# Substitutions in a nanobody against the ribonuclease P protein

The target is the protein component of ribonuclease P from Bacteroidota, part of the enzyme that trims precursor tRNAs. The site is largely helical, with hydrophobic side chains lying among charged and polar ones.

Target sequence: MVKKLTLGKEERLKSRKLIDQLFKEGRSFTVFPFRVYYLFPPAQAPRSNHALLQFGVGVSTRNFKHAVDRNRVKRLIREAYRLQKTPFQELVQSRRSPVAVFVIYTGKELPTYAVVSEKIAVILKRLIKTADEIPPSVA

The binder is a 116-residue nanobody, numbered sequentially rather than by an antibody scheme.

Starting sequence: QVQLQESGGGLVQPGGSLRLSCAASGDISSFLLVGWYRQSPGKQRELVATILDDGYPIHVYSVKGRFTISRENAKNAWYLQMNSLKPEDTGVYYCHAQSKGARESWGQGTQVTVSS

Computed backbone of the complex, before any changes:
Amino acid sequence: MVKKLTLGKEERLKSRKLIDQLFKEGRSFTVFPFRVYYLFPPAQAPRSNHALLQFGVGVSTRNFKHAVDRNRVKRLIREAYRLQKTPFQELVQSRRSPVAVFVIYTGKELPTYAVVSEKIAVILKRLIKTADEIPPSVA
Amino acid sequence: QVQLQESGGGLVQPGGSLRLSCAASGDISSFLLVGWYRQSPGKQRELVATILDDGYPIHVYSVKGRFTISRENAKNAWYLQMNSLKPEDTGVYYCHAQSKGARESWGQGTQVTVSS
Repeated sequence: MVKKLTLGKEERLKSRKLIDQLFKEGRSFTVFPFRVYYLFPPAQAPRSNHALLQFGVGVSTRNFKHAVDRNRVKRLIREAYRLQKTPFQELVQSRRSPVAVFVIYTGKELPTYAVVSEKIAVILKRLIKTADEIPPSVA
Repeated sequence: QVQLQESGGGLVQPGGSLRLSCAASGDISSFLLVGWYRQSPGKQRELVATILDDGYPIHVYSVKGRFTISRENAKNAWYLQMNSLKPEDTGVYYCHAQSKGARESWGQGTQVTVSS
């Protein structure tokens, strides 16, 4: 039984309202060269087309003037997340409470995939521990 | 390419205990986390417990207080002690590992049946 490692539209954090809420009310930490923002639990009613765990990616326009470079960095981050998210995703699912995560690349140079993959693993480990420490919502 | 093999499954009465073991074919120090999943008939596979490389254990709420995950890096193994078993715990239990490089490994599964 092989689990498909995908990153569907419902898993992507795209809502401007939720992203703004995340930056205003969320908590954050740094795993250089990334800044991570997260929010448990968003009070918004889940729609049927949104997963409990939503993940968004940003790259500083100050550090990367060209969109092609920003998109390249975003793809590296999404790929690393897609391949490593499953334990965190399953924990969030077992909690039955929504969570939003937004990861911003703050480095000045194009990163290698090896660096991105390593740092995403560290980020996910911290998010797993944080999620485990917060009681799940009770119906 | 680490291979995983479960052992310790079987048939037990409700309230009984089993200890599952997972043996890895290589050094597990590269694993970010190791754990156990289960699949009941007609359902999707679900997380049961995971333990991180620093020893931090996580158990889903349905098994907290009854199941205990542990990890022995020196033996390339991890375990699931299952106490106070219920019929709802019936299923195929899979060991799982994820390396820091995003590679996942799965065992073939061991049957656990909790029945009178």

All structures and binding effects here are computed, and none is measured. At the start, the binder's CDR1 touches target Pro87, Ala121 and Lys125, CDR2 reaches Lys125, Lys129 and Asp132, CDR3 meets Gln84, and the framework covers Glu90, Leu91 and Ser94. Each mutant is built on and compared with the template, the best design so far. Substitutions carry forward only when a mutant becomes the template.

## Leu32Ile and Tyr56Leu

Binder Leu32, in CDR1, rests against target Ala121 and Lys125, while Tyr56, in CDR2, lies along Lys129 and hydrogen-bonds to Asp132. Predicted binding deteriorates sharply after the two substitutions. The mutant has no reliable placement on the target. Leucine cannot make the tyrosine's hydrogen bond, and isoleucine branches closer to the backbone than leucine, so either change could be responsible.

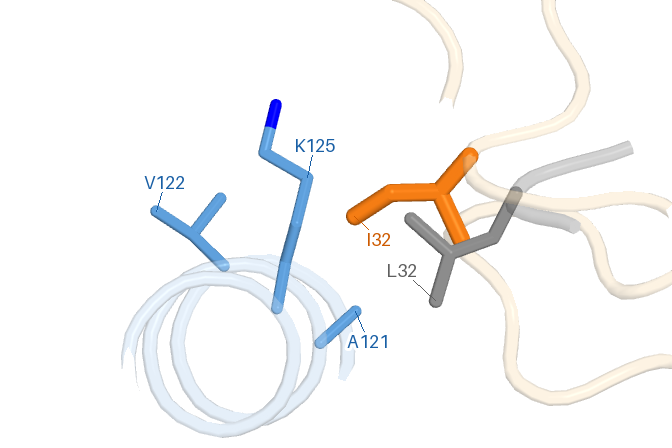
Leu32Ile beside target Ala121, Val122 and Lys125, with the old side chain gray, the new one orange and target residues blue. In every panel, a dashed line is a polar contact in that particular model; the description keeps to bonds found in a majority of the models.

## Asp53Leu

Binder Asp53, in CDR2, forms a salt bridge with target Lys125. Leucine here appears, in the model, to impair binding severely. No dependable pose emerges, probably because the lysine loses its counter-charge and faces a hydrocarbon instead.

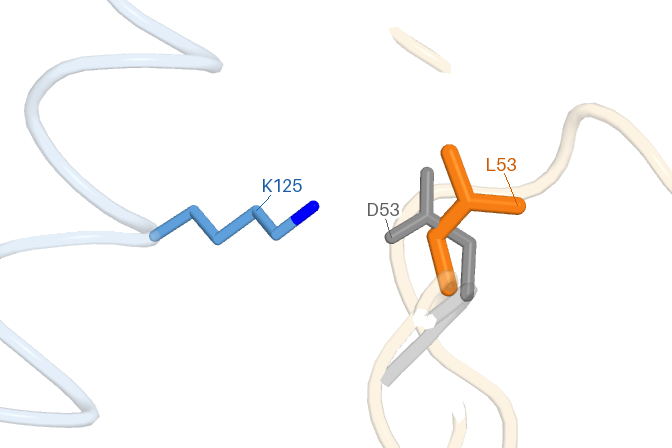
Asp53Leu laid onto the template's pose, with target Lys125.

## Gln98Ile

Binder Gln98, in CDR3, sits against target Gln84. With isoleucine, expected binding is much lower. The complex is too uncertain to read contacts from, but a purely hydrophobic side chain may be a poor neighbor for the target's amide.

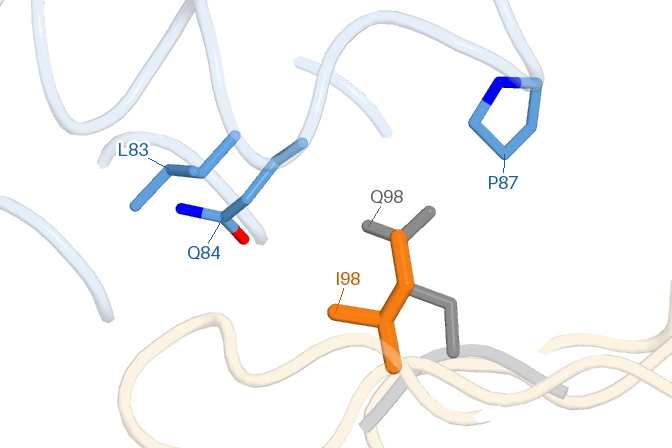
Gln98Ile with target Leu83, Gln84 and Pro87.

## Ile58His

Binder Ile58, in CDR2, contacts target Leu91 and Asp132. The computed outcome for histidine is negative for binding. The pose becomes uncertain, and I suspect a flat, polar ring fits against the leucine less well than an aliphatic side chain.

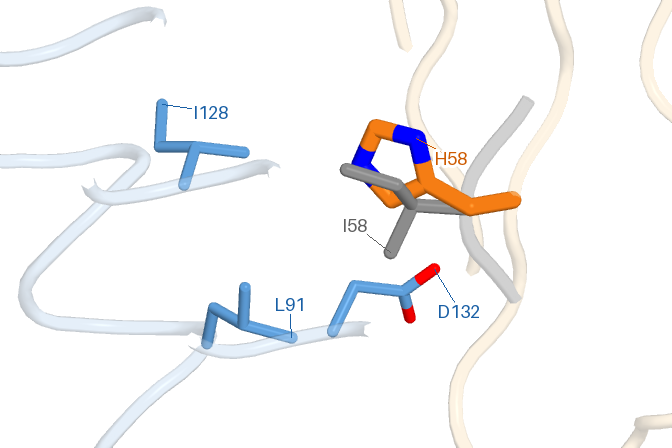
Ile58His laid onto the template's pose, with target Leu91, Ile128 and Asp132.

## Leu52Tyr and Glu104Ile

Binder Leu52, in CDR2, lies against target Lys125 and Lys129, and Glu104, in CDR3, only grazes Leu5, Leu83 and Thr86. Predicted affinity is about the same as the template's, and neither substitution is kept. The binder shifts, with Tyr52 meeting target Lys125 and Ile128 and Ile104 still peripheral. Binder Tyr61 gains a backbone hydrogen bond to target Ser94, while Ile58 leaves Asp132, so gains and losses may cancel.

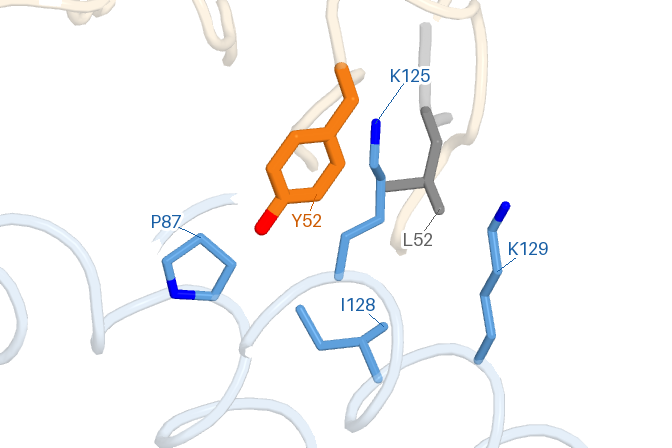
Leu52Tyr with target Pro87, Lys125, Ile128 and Lys129.

## Ile58Lys

Here lysine replaces the binder isoleucine that touches target Leu91 and Asp132. The prediction is far worse. One could imagine a salt bridge to Asp132, but the mutant finds no convincing pose. As with histidine, the position seems to need hydrophobic contact more than a polar group.

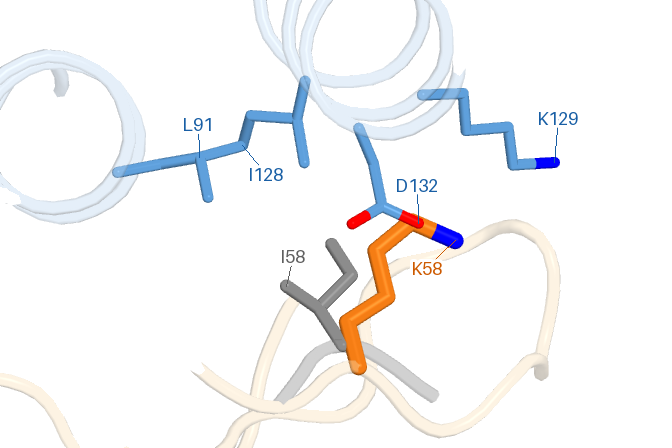
Ile58Lys laid onto the template's pose, with target Leu91, Ile128, Lys129 and Asp132.

## Ile58Tyr and Gly101Asn

Binder Ile58, against target Leu91 and Asp132, changes together with CDR3 Gly101, which brushes Ser117. Modeled binding deteriorates greatly. The binder cannot be placed with confidence. A bulky tyrosine would fit the pattern at position 58, but losing the glycine could also strain CDR3.

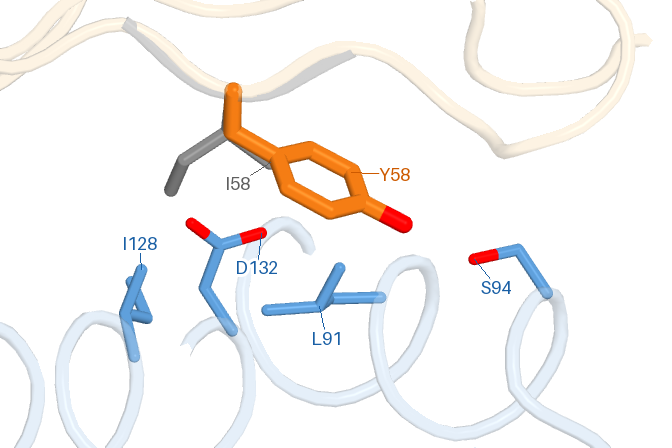
Ile58Tyr laid onto the template's pose, with target Leu91, Ser94, Ile128 and Asp132.

## Ala102Gly and Glu104Gln

In CDR3, binder Ala102 contacts target Gln84, and Glu104 skims Leu5, Leu83 and Thr86. In the model the pair appears to enhance binding, and this mutant becomes the template. Both new residues touch the target only lightly, Gly102 at Leu5 and Leu83, and Gln104 at Lys3 and Leu5.

The pose shifts, bringing binder Leu32 onto target Gln84 and Leu52 onto Pro87, while Leu52 leaves Lys129 and Ile58 leaves Asp132. A more flexible, less acidic loop may let the binder settle differently, though neither substitution can be credited alone.

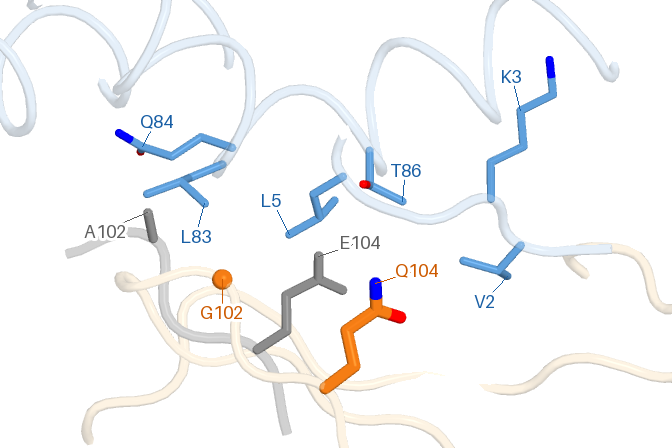
Glu104Gln and Ala102Gly with target Val2, Lys3, Leu5, Leu83, Gln84 and Thr86.

## Tyr56Asp

Binder Tyr56 still lies along target Lys129 and hydrogen-bonds to Asp132. With aspartate, predicted binding is much lower. No trustworthy pose remains. Aspartate might attract the lysine, but it gives up the ring and probably repels Asp132.

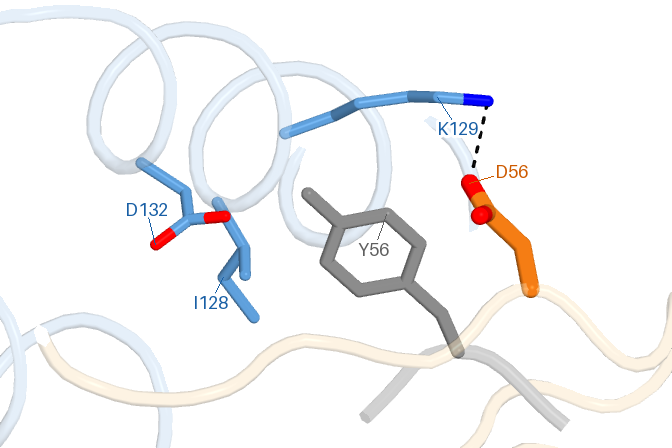
Tyr56Asp with target Ile128, Lys129 and Asp132.

## Gln98Glu

In this template, binder Gln98 hydrogen-bonds to the backbone of target Leu83. The computed outcome for glutamate is strongly negative. The complex is poorly defined. The two side chains have nearly the same shape, so the likely problem is a negative charge, with no hydrogen to donate, near a backbone carbonyl.

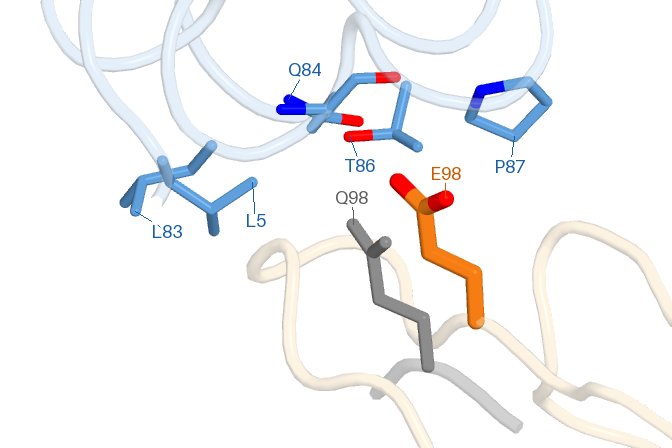
Gln98Glu with target Leu5, Leu83, Gln84, Thr86 and Pro87.

## Gln98Ile with Gly102 and Gln104 in place

Isoleucine now replaces a binder glutamine that is bonded to the target's Leu83 backbone. Predicted affinity is diminished relative to the template. Ile98 only grazes target Gln84, and the shifted pose takes binder Leu52 off Pro87 and puts binder Lys64 near the like charge of target Arg95. Again, a wholly nonpolar side chain seems ill-suited here.

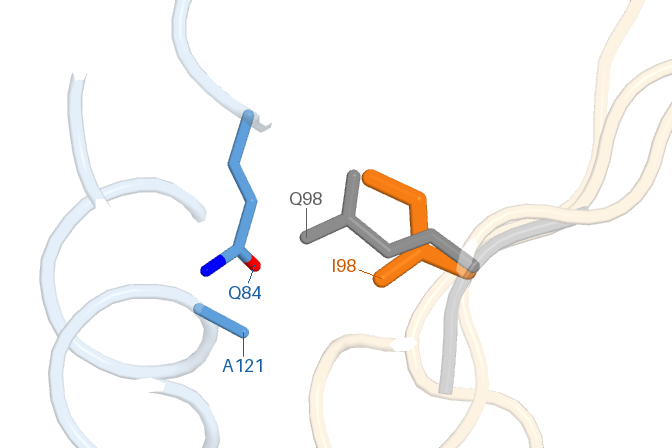
Gln98Ile with the template binder laid onto the new pose, showing target Gln84 and Ala121.

## Leu52Ala and Tyr56Trp

Binder Leu52 rests on target Pro87, and Tyr56 engages Lys129 and Asp132. The pair is predicted to be worse. Ala52 contacts target Lys125 instead, and Trp56 keeps Lys129 but loses Asp132. As the binder moves, its Asp54 gains a salt bridge to target Lys125, while Gln98 loses its bond to Leu83. The missing hydroxyl at 56 or the smaller side chain at 52 could explain the decline.

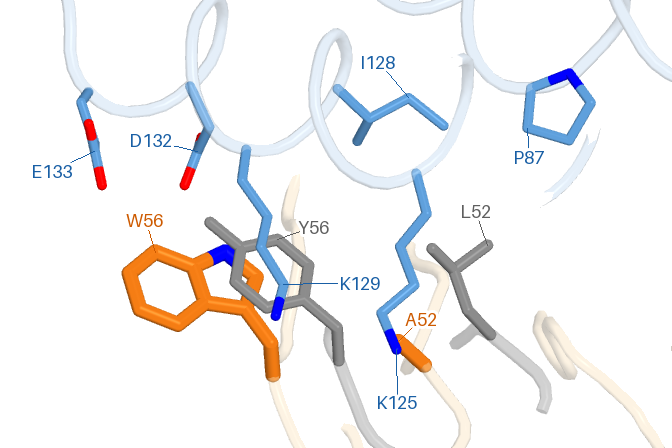
Tyr56Trp and Leu52Ala with target Pro87, Lys125, Ile128, Lys129, Asp132 and Glu133.

## Lys100Glu

Binder Lys100, in CDR3, makes only glancing contact with target Gln84. Modeled binding remains comparable after the charge reversal, and the template stands. Glu100 has no persistent partner. The pose shifts and trades contacts, with binder Leu52 moving from target Pro87 to Lys129, but the side chain at 100 seems too peripheral for its charge to matter much.

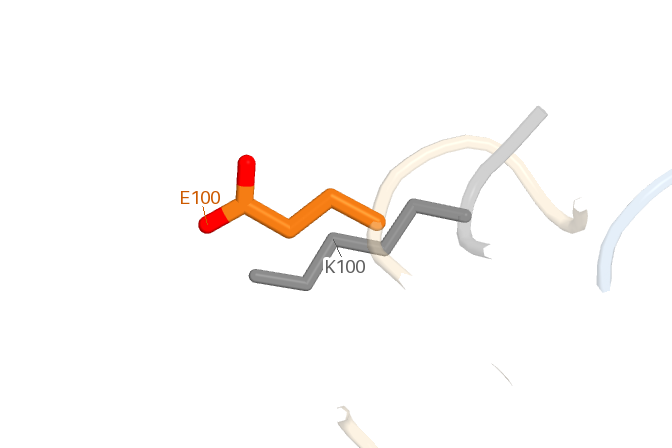
Lys100Glu, with no target residue close enough to draw.

## Leu33Phe

Binder Leu33, in CDR1, sits on target Pro87. Phenylalanine appears to enhance modeled binding, and this mutant becomes the template. Phe33 keeps the proline contact, while binder Thr50 also reaches Pro87, Asp54 touches target Lys125, and Gln98 meets target Leu5. Aromatic rings often stack well on proline, which may help in this pose.

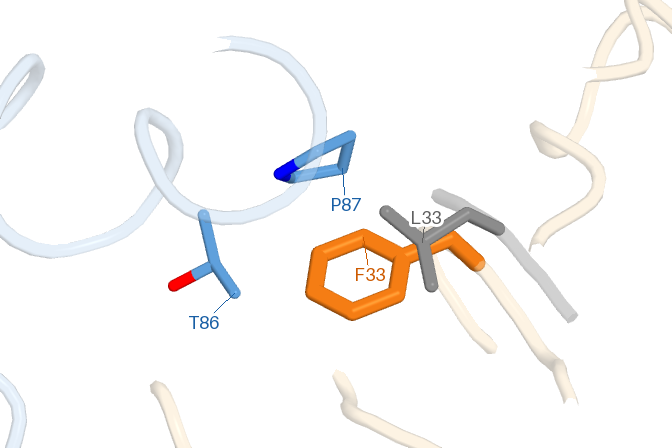
Leu33Phe with target Thr86 and Pro87.

## Gln98Thr and Gly101Lys

Binder Gln98 touches target Leu5 and bonds to the Leu83 backbone, and Gly101 lies lightly against Leu83. For the double mutant, expected binding is lower. Thr98 only brushes Leu83, Lys101 finds no stable partner, and the shift takes binder Arg45 off target Met1. This mutant alone cannot say which substitution is costly.

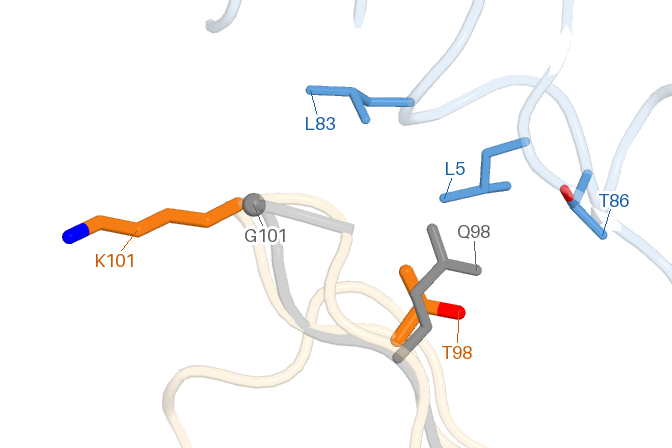
Gln98Thr and Gly101Lys with target Leu5, Leu83 and Thr86.

## Gln98Thr

Threonine alone now replaces binder Gln98, with its contacts to target Leu5 and Leu83. The computed outcome is positive for binding, and this mutant becomes the template. Thr98 settles against target Gln84. In the shifted pose, binder Leu32 gains target Ala121 and Lys125 and Phe33 gains Ile128, while Leu52 leaves Pro87, Asp54 loses its Lys125 contact and Tyr56 leaves Ile128.

The glutamine's backbone hydrogen bond is therefore dispensable. Taken with isoleucine and glutamate, this suggests that position 98 prefers a neutral, polar side chain. It also points to Gly101Lys as the liability in the preceding pair.

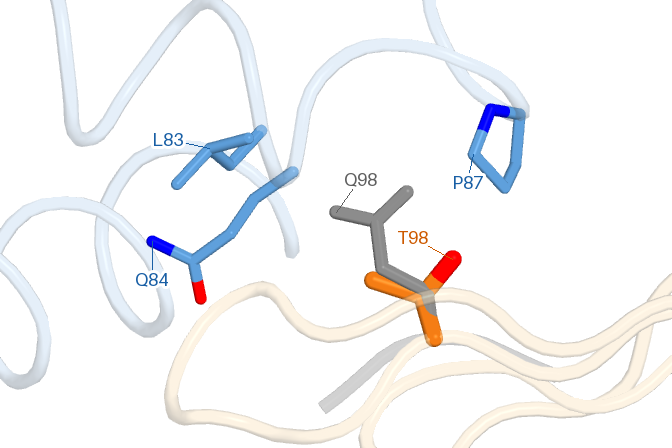
Gln98Thr with the preceding template laid onto the new pose, showing target Leu83, Gln84 and Pro87.

## Phe33Leu

Binder Phe33, now touching target Pro87 and Ile128, reverts to leucine. Predicted affinity is roughly retained, and the template keeps phenylalanine. Leu33 contacts target Pro87 and Lys125. Binder Leu32 gains target Val122, while Ile58 leaves Leu91 and Lys64 loses a salt bridge to Asp132. The ring's earlier advantage seems to depend on context, since either residue serves alongside Thr98.

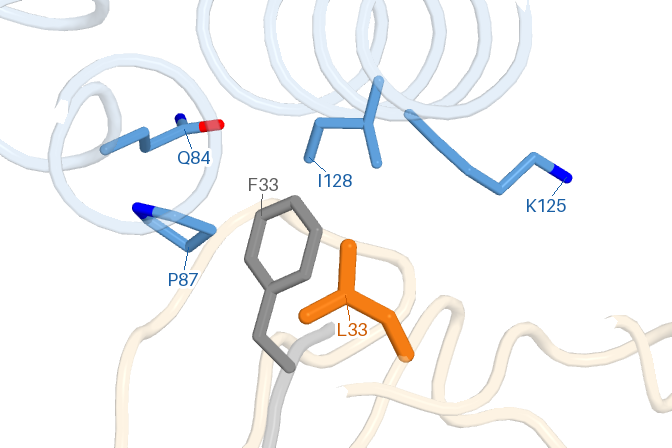
Phe33Leu with target Gln84, Pro87, Lys125 and Ile128.

## Ser30Asn

Binder Ser30, in CDR1, has no lasting contact with the target. Asparagine is predicted to make no real difference and is not kept. It also stays clear of the target, which probably explains the indifference.

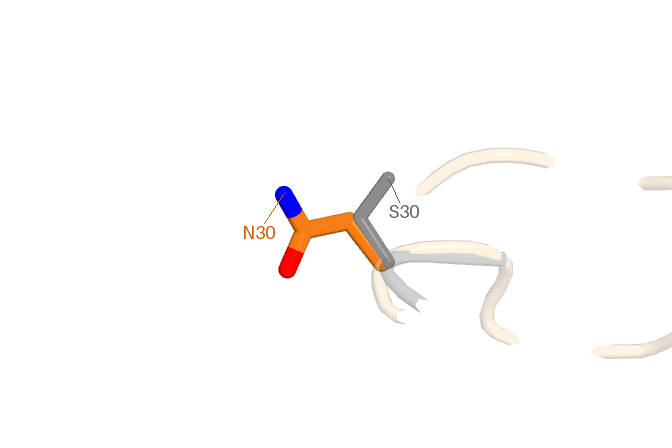
Ser30Asn, with no target residue near enough to draw.

## The final design and what the target favors

The best design carries Leu33Phe, Gln98Thr, Ala102Gly and Glu104Gln. It is predicted to bind far better than the start, with a confidently modeled interface.

Final sequence: QVQLQESGGGLVQPGGSLRLSCAASGDISSFLFVGWYRQSPGKQRELVATILDDGYPIHVYSVKGRFTISRENAKNAWYLQMNSLKPEDTGVYYCHATSKGGRQSWGQGTQVTVSS

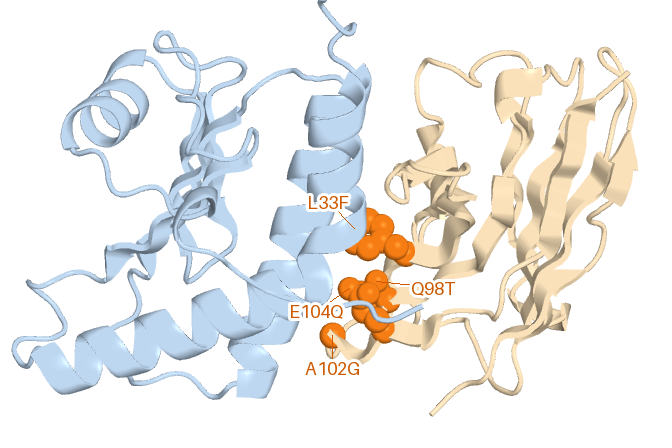
The final complex, with the target pale blue, the binder pale orange and side chains that differ from the start as orange spheres.

The predictions favor a hydrophobic center with matched polar groups around it. Binder Leu32, Phe33, Leu52 and Ile58 together cover target Pro87, Leu91, Ala121 and Ile128, supported by framework Tyr37 and Leu47 around Glu90. Position 33 accepts phenylalanine or leucine, whereas 58 does best as isoleucine among the residues tried.

Target Lys125 and Lys129 are met by binder Asp53 and Asp54, although only Asp53 is tested directly. Target Asp132 takes a hydrogen bond from binder Tyr56 and a salt bridge from Lys64.

In CDR3, the models favor neutral polar side chains and glycines. Binder Thr98 lies against target Gln84, and Gln104 ends up hydrogen-bonded to Thr86 and the Leu83 backbone, though its benefit is seen only together with Gly102.

The predictions argue against losing the acid at binder position 53, replacing Tyr56, putting histidine or lysine at 58, isoleucine or glutamate at 98, and lysine at 101. The substitutions tried at 30 and 100 matter little. Because small changes often move the whole binder, each preference is best rechecked in the design that will carry it.